Designing a nanobody against a Negativicutes helix-turn-helix protein

The starting design is a 126-residue nanobody (VHH) that the model cannot place on its target with any confidence. That target is a helix-turn-helix conjugative transposon-like domain-containing protein from Negativicutes, possibly just one domain of it.

Target sequence: MRKKENAKLRKSKWKRSLLPHEVILAAVRGEEPALRQVLTYYERYITRLASKELYDRYGNLYTCVDHELKTELQNKLIAGVLKFRTM

Starting nanobody: EVQLVESGGGVVQPGGSLRLSCAASGFTFSDYRMHWVRQAPGKGPEWVSSIFSFTGYKLYADSVKGRFTISRDNSKNTLYLQMNSLRPEDTALYYCARTPENYGGYGDDPRYFDYSSQGTLVTVSS

A model of the two together, with the target as the first chain:
């Protein structure tokens, strides 16, 4: 189990990693390598939204990723990015 | 050598269904956005649908939205088009196409397809 101070450092590092302007423009144009970078940038956030906590028959708690929901959220992000192309 | 070979065309009554397949070889299929295009007799090419290489995000022309479903199976290197509620105006030569890696379009300009199949005829008539 990781210590709290390591979690704070990773959080700070993650927040400092902004998407380059040229990547955003390429993603809006529909370029798949750029769209992949956008999805990677939001990977932890999307996975958290698609996760739930479950208990097994012995009462043990663990986190499960709903992969159908994760794909749906990824596609909603793509759809949102592509809407700026028509603006 | 890049090859795209489609199948599944035929004659069907209005309201019927057909499923087209496009078998891909000679490239890493999972890396490429794929498209279906149709050409009615005496008409120019009309973009029908596209599917992105990752996540499977899908786009449709307004004329087919709600009736056609594009899909892909990357393990079989195969692109599909499920066509339901077919109408006489859907009669056309249907072919699959690939755009180059890093192409930023939705496939609505056929001049950007670097490879296309020869086509399979779909005829919708009574």
């Amino acid at each position: 189990m990781r210590k709290k101070e390591n979690a704070k450092l990773r959080k700070s590092k993650w927040k400092r990693s902004l998407l380059p302007h040229e990547v955003i423009l390429a993603a809006v144009r529909g370029e798949e390598p750029a769209l992949r970078q956008v999805l990677t940038y939001y990977e932890r956030y999307i996975t958290r939204l698609a996760s739930k906590e479950l208990y097994d028959r012995y009462g043990n708690l663990y986190t499960c990723v709903d992969h159908e929901l994760k794909t749906e959220l990824q596609n909603k992000l793509i759809a949102g990015v592509l809407k700026f192309r028509t603006m | 050598e890049v090859q795209l070979v489609e199948s599944g065309g035929g004659v069907v009554q209005p309201g019927g269904s057909l499923r087209l397949s496009c078998a891909a070889s000679g490239f890493t299929f999972s890396d490429y956005r794929m498209h279906w295009v149709r050409q009615a007799p005496g008409k120019g090419p009309e973009w029908v649908s596209s599917i992105f290489s990752f996540t499977g995000y899908k786009l449709y022309a307004d004329s087919v939205k709600g009736r056609f479903t594009i899909s892909r199976d990357n393990s079989k290197n195969t692109l599909y088009l499920q066509m339901n509620s077919l109408r006489p105006e859907d009669t056309a030569l249907y072919y699959c196409a690939r755009t180059p890696e890093n192409y930023g379009g939705y496939g609505d300009d056929p001049r950007y397809f670097d490879y296309s199949s020869q086509g399979t005829l779909v005829t919708v008539s009574s």

Every structure and outcome here is a computed prediction, unverified by measurement. Numbering runs sequentially along each chain, with no antibody scheme. Substitutions are always in the binder, and each mutant is built on and compared with the current lead, the best design so far.

1. It seems that F54Q, placed in the starting design, is unfavorable to predicted binding. An aromatic ring gives way to a polar amide, but neither version has a reliable pose, so contacts cannot explain the loss. F54 stays.

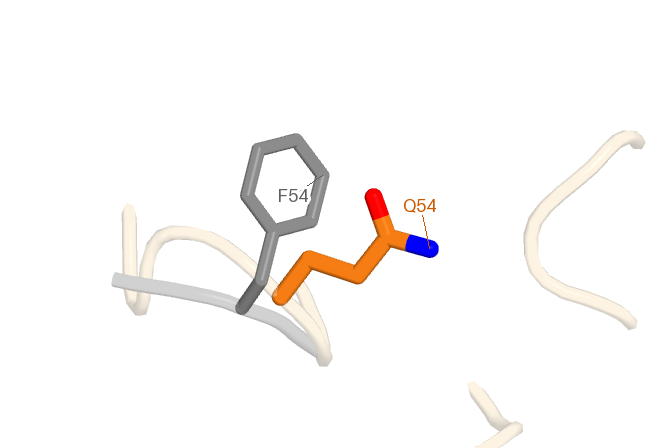
F54Q with the old binder laid onto the new pose, the old side chain gray and the new one orange; target residues, blue in the close-ups, are too distant to appear here. The close-ups each come from a single predicted structure, whose polar contacts are dashed; the description keeps to bonds found in a majority of the models.

2. Predicted binding with F52H worsens. Histidine is smaller and more polar than phenylalanine, which may mean this position prefers a hydrophobic ring, though again there is no dependable pose to check. F52 is kept.

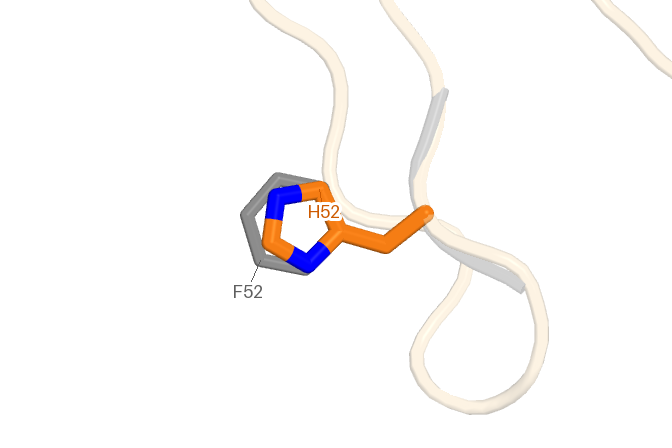
F52H with the old binder laid onto the new pose and no target residue near enough to draw.

3. The way I see it, T55I is a non-event for predicted binding. Isoleucine keeps threonine's branched shape and drops its hydroxyl. The binder's placement remains uncertain, and the starting design is still the current lead.

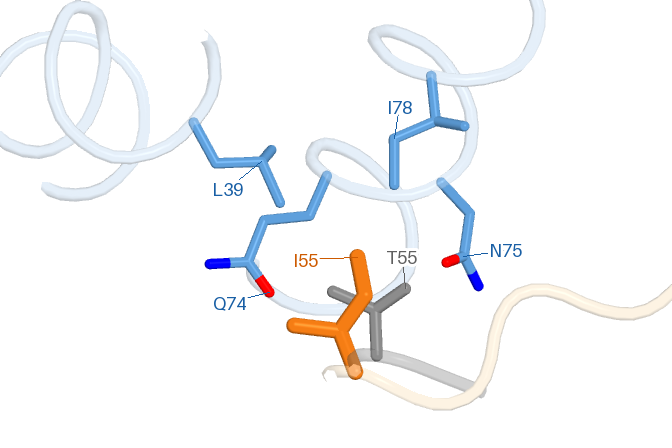
T55I with target residues L39, Q74, N75 and I78.

4. Introducing F54L is expected to raise binding to the target. The nanobody now takes a defined pose, in which L54 packs against target E32, P33 and R36 and its backbone hydrogen-bonds to E32. Since glutamine did worse than phenylalanine, I infer that this helical patch wants a hydrophobic group and fits leucine more easily than a rigid ring. This mutant becomes the current lead.

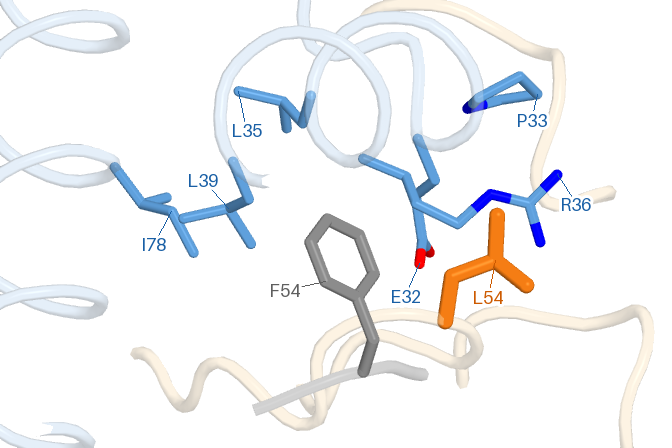
F54L with target residues E32, P33, L35, R36, L39 and I78.

5. With T55S, modelled binding comes out weaker than for the current lead. Binder T55 rests against target L39 and I78, whereas the serine version has no settled pose. Serine lacks threonine's methyl group, and isoleucine was tolerated earlier, so some nonpolar bulk probably matters here. T55 stays.

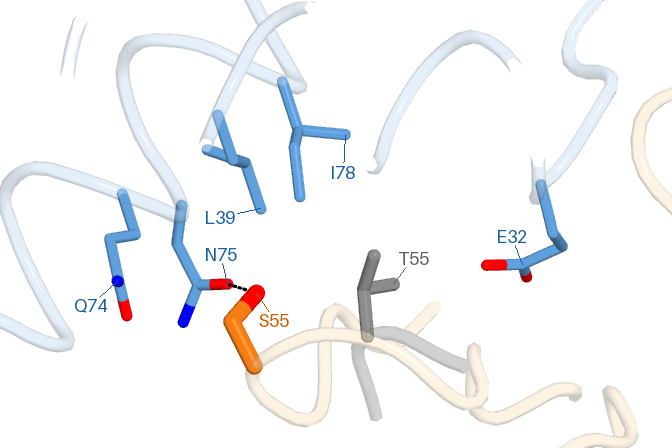
T55S with target residues E32, L39, Q74, N75 and I78.

6. Under R33H, L54E and Y57D together, predicted affinity goes down sharply. In the current lead, binder R33 forms a salt bridge with target E32 and a hydrogen bond to the target G30 backbone. Binder L54 lies against target E32, P33 and R36, and binder Y57 covers target N75, I78, A79 and L82. The mutant has no reliable pose and is dropped. Removing a positive charge and adding two acids near target E32 and a nonpolar surface looks costly, but the blame cannot be divided from this mutant alone.

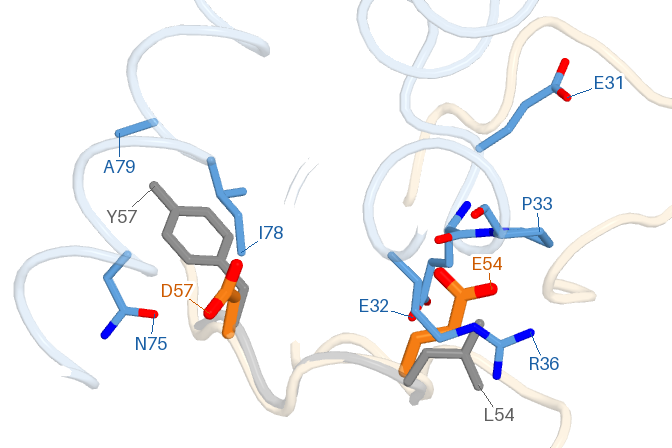
L54E and Y57D laid onto the earlier pose, with target E31, E32, P33, R36, N75, I78 and A79.

7. It seems that Y103D, placed in the current lead, is highly unfavorable to predicted binding. Binder Y103 only grazes target G30 and E31, yet aspartate leaves the pose unresolved. With so little packing to lose, repulsion from target E31 and neighboring E32 is a plausible cause. Y103 is retained.

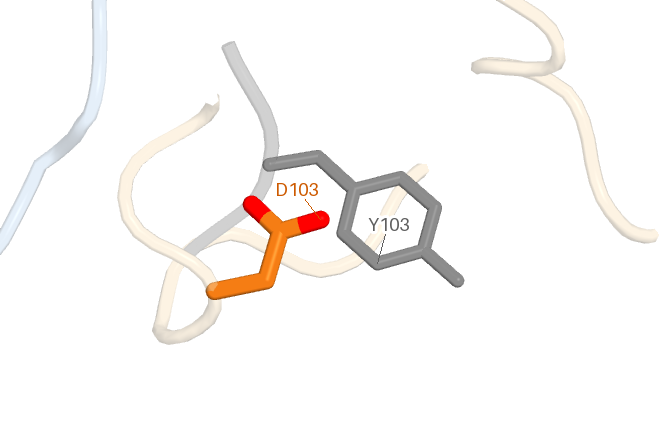
Y103D laid onto the earlier pose, with no target residue close enough to show.

8. Predicted binding with Y103S holds. Serine brushes target G30 and E31 just as tyrosine does. The ring therefore looks dispensable, which supports charge as the trouble with aspartate. The current lead is unchanged.

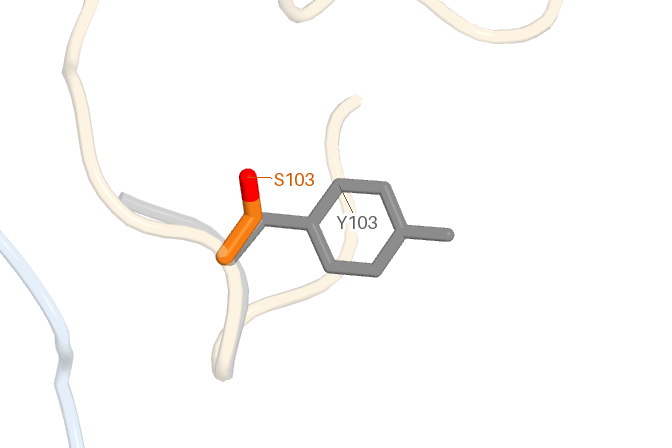
Y103S, with no target residue within drawing distance.

9. The way I see it, Y57D alone is a large loss for modelled binding. Tyrosine spreads across target N75, I78, A79 and L82, a mostly nonpolar helix face that a short, charged side chain is poorly suited to cover. With aspartate the model can no longer place the binder. This substitution is thus damaging even without its two companions from mutant 6, and Y57 stays.

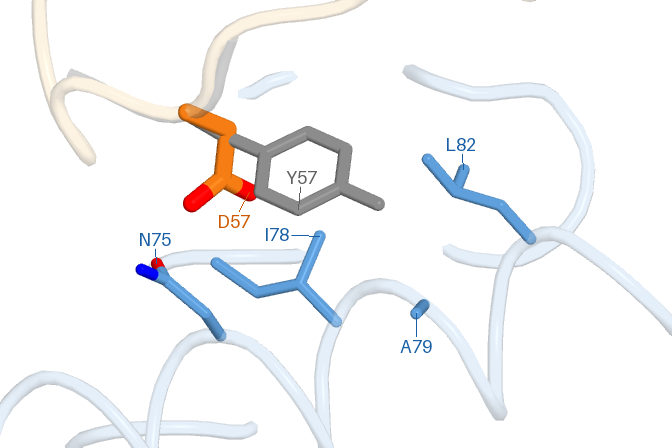
Y57D laid onto the earlier pose, with target N75, I78, A79 and L82.

10. Introducing S53V, Y103K and Y106R is predicted to raise binding greatly. At binder position 53, valine trades serine's side-chain hydrogen bond to target E32 for packing, while keeping the backbone hydrogen bond. Binder K103 makes only glancing contact with target E31, though their charges are complementary. Binder Y106 leaned on target R85; R106 instead hydrogen-bonds to the backbone of target L82 and F84 and packs against L82, despite the like charge of R85 nearby. Binder E101 also gains a salt bridge to target R36. No single substitution can take the credit, and all three pass into the current lead.

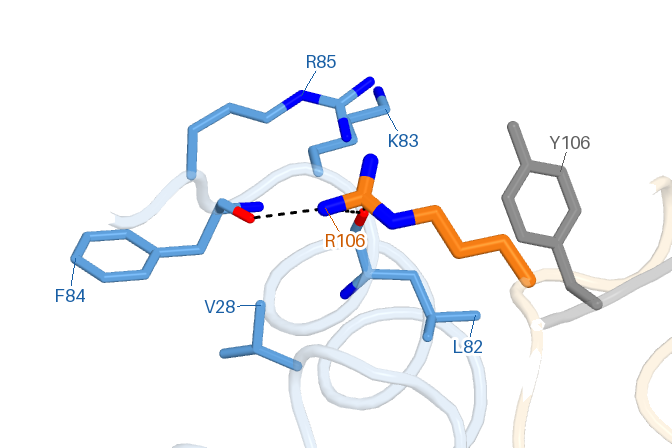
Y106R with target residues V28, L82, K83, F84 and R85.

11. With E101D, G105V and R106K, computed binding comes out about equal to the current lead. Binder D101 keeps the backbone-to-backbone hydrogen bond and packing with target E32. It loses contact with target P33 and the bridge to R36, but also the close approach of its charge to E32. Binder V105 preserves glycine's backbone bond with target R29. Binder K106 still reaches the backbone of target L82 and F84 and adds packing against R29. The backbone bonds all survive, which may explain the tie. None of these substitutions is carried forward.

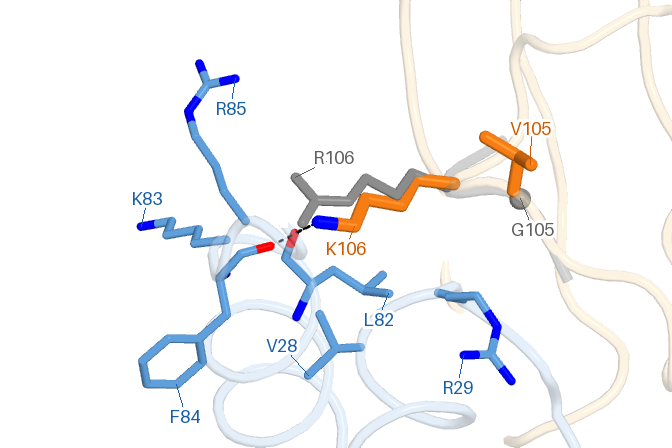
R106K and G105V with target V28, R29, L82, K83, F84 and R85.

12. Under E101V, predicted affinity for the target goes up. Glutamate bridged to target R36 and touched P33, but it also held a negative charge beside target E32. Valine gives up all three while keeping the backbone hydrogen bond and packing with E32. My reading is that a compact, uncharged neighbor for E32 is worth more than the salt bridge. V101 joins the current lead.

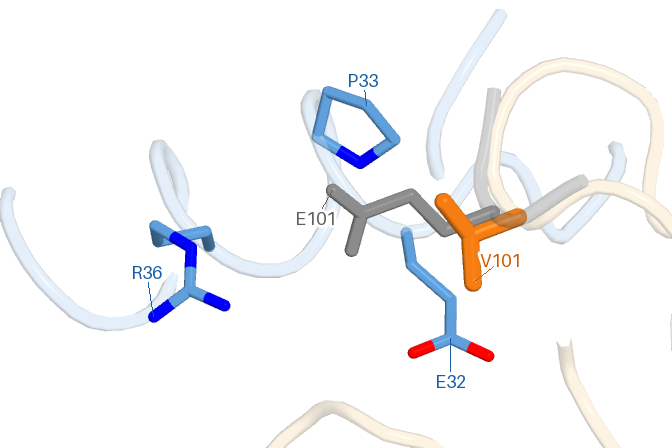
E101V with target residues E32, P33 and R36.

13. It seems that V101Y, placed in the current lead, is unfavorable to computed binding. Tyrosine lies against target E32 and P33, but valine's backbone hydrogen bond with E32 is gone. The larger ring may push the binder's main chain out of position. V101 stays.

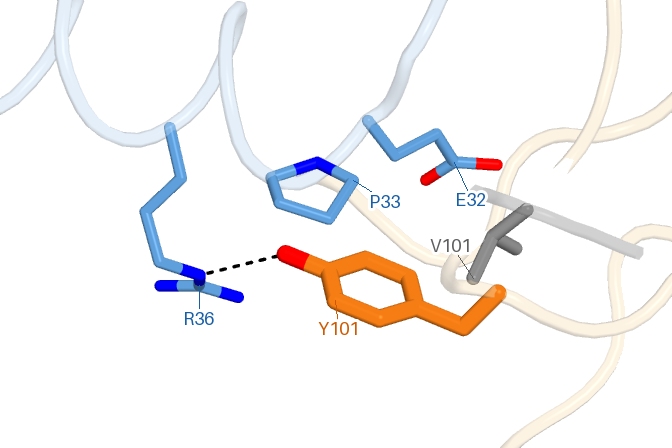
V101Y with target residues E32, P33 and R36.

14. Predicted binding with T55D worsens greatly. In the current lead, binder T55 sits against target Q74 and I78 and hydrogen-bonds to N75. Aspartate instead forms a salt bridge with target R36, and the pose shifts. The new ion pair apparently cannot make up for leaving threonine's seat on the helix, so T55 is kept.

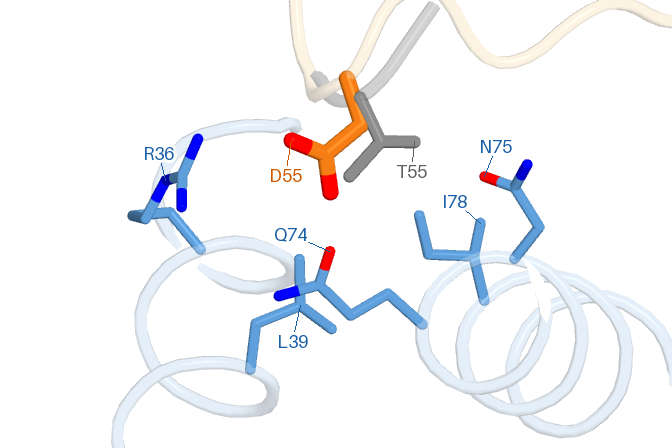
T55D with target residues R36, L39, Q74, N75 and I78.

15. The way I see it, R106Y makes no real difference to predicted binding. Arginine hydrogen-bonds to the backbone of target V28, L82 and F84. Tyrosine keeps the first two bonds, adds one from its own backbone to target R85, and packs against target R29, G30, L82 and R85. This reversion suggests that the gain in mutant 10 owes more to V53, K103 or both, although position 101 has changed since then. The current lead keeps R106.

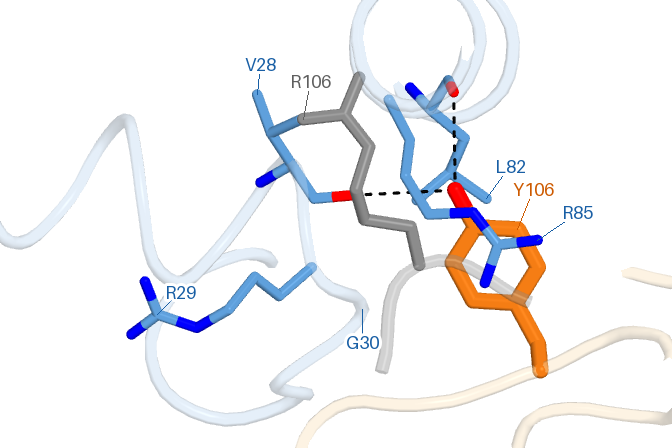
R106Y with the old binder laid onto the new pose, showing target V28, R29, G30, L82 and R85.

16. Introducing F52D, L54V and N102D is expected to lower binding severely. In the current lead, binder F52 packs against target E32, L35 and L82, binder L54 nestles among target L35, R36, L39 and I78, and binder N102 rests on target P33. The mutant cannot be placed reliably and is set aside. Two new acids near target E31 and E32, a missing ring and a shorter side chain at 54 could each contribute.

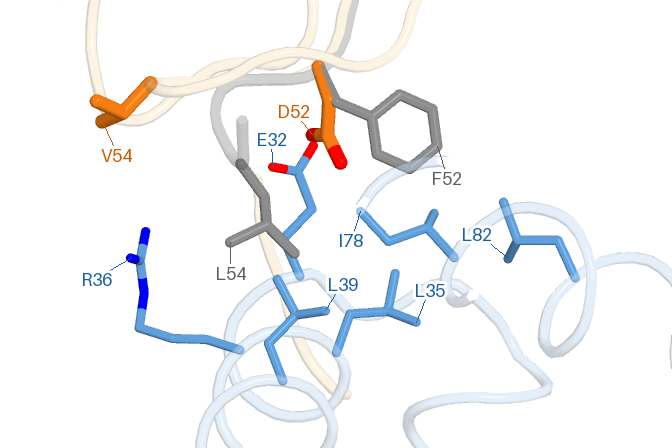
L54V and F52D laid onto the earlier pose, with target E32, L35, R36, L39, I78 and L82.

17. With L54F, N102Y and R106Y, modelled binding comes out weaker than for the current lead. Binder F54 contacts target E32, P33 and R36 but misses L35, L39 and I78, which leucine reaches. Binder Y102 only skims target E31 and P33, where asparagine packed against P33. Binder Y106 lies against target G30, L82 and R85, keeping only the L82 hydrogen bond. Binder T55 also exchanges its contacts with target Q74 and N75 for L39. Given mutants 4 and 15, I suspect L54F, though N102Y is never tested alone. The current lead stands.

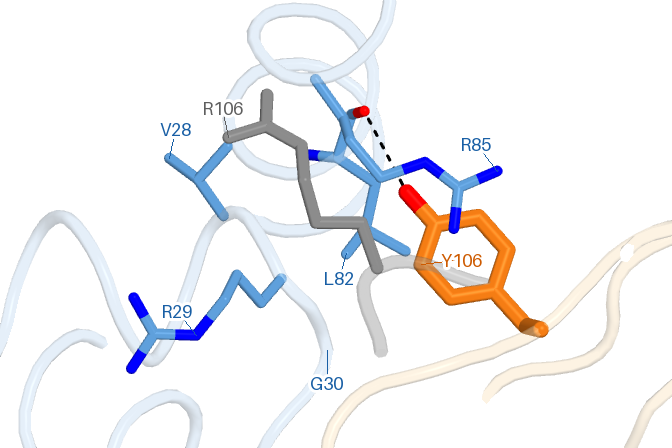
R106Y with the old binder laid onto the new pose, beside target V28, R29, G30, L82 and R85.

18. Under Y57H, V101N and G104K, computed affinity goes down steeply. Binder H57 hydrogen-bonds to target N75 and touches Q74 and I78, but loses tyrosine's reach to A79 and L82. Binder N101 keeps valine's contacts with target E32. Binder K104 packs against target E31, where glycine only brushed R29, G30 and E31. Reduced nonpolar coverage at 57 would fit mutant 9, but replacing glycine could also strain the loop, and the contacts do not settle it. The mutant is not kept.

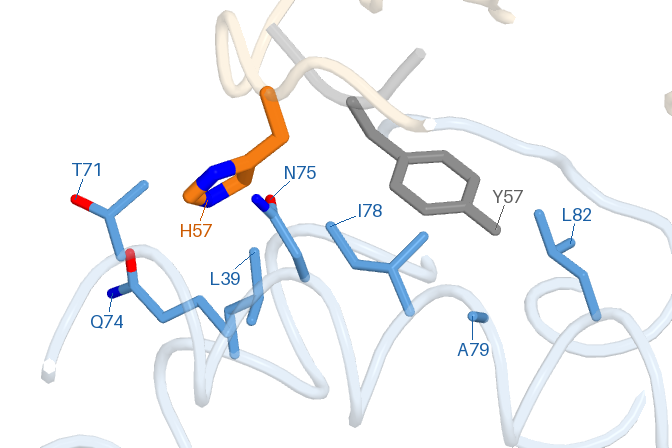
Y57H with target residues including Q74, N75, I78, A79 and L82.

The best design overall is mutant 12, which differs from the start by S53V, F54L, E101V, Y103K and Y106R. Its predicted binding is far better than the starting design's, and its interface is modelled with moderate confidence.

Final nanobody: EVQLVESGGGVVQPGGSLRLSCAASGFTFSDYRMHWVRQAPGKGPEWVSSIFVLTGYKLYADSVKGRFTISRDNSKNTLYLQMNSLRPEDTALYYCARTPVNKGGRGDDPRYFDYSSQGTLVTVSS

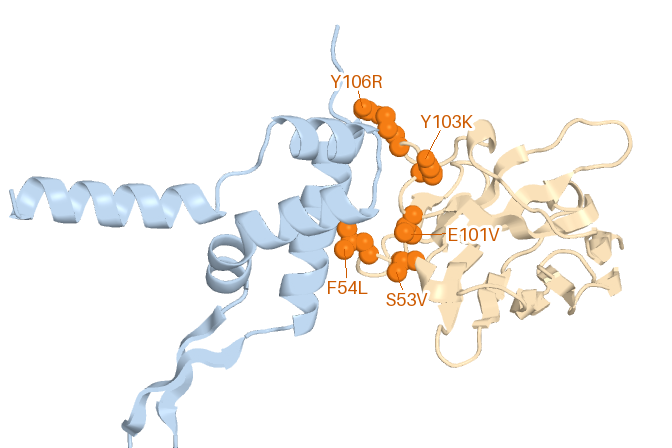
The final complex, with the target pale blue, the binder pale orange and the side chains that differ from the start as orange spheres.

So what does this target want? The predictions favor a binder that surrounds target E32 and covers the nonpolar surface of target L35, L39, I78, A79 and L82. Binder R33 supplies the salt bridge to E32, while binder positions 53, 54 and 101 hold it through backbone hydrogen bonds. Coverage comes from phenylalanine at 52, leucine at 54, a branched residue such as threonine at 55 and tyrosine at 57. Compact valine is preferred at 101, and V53 and K103 are supported as part of a group. At binder 106, arginine, tyrosine and probably lysine all serve, each donating hydrogen bonds to the target backbone.

The predictions argue most strongly against aspartate at binder 55, 57 or 103. They also disfavor aromatic rings at 54 and 101, polar replacements at 52 and 54, and trimming 55 to serine. A salt bridge to target R36 is not favored when it puts an acid beside target E32 or comes with a shift in the pose.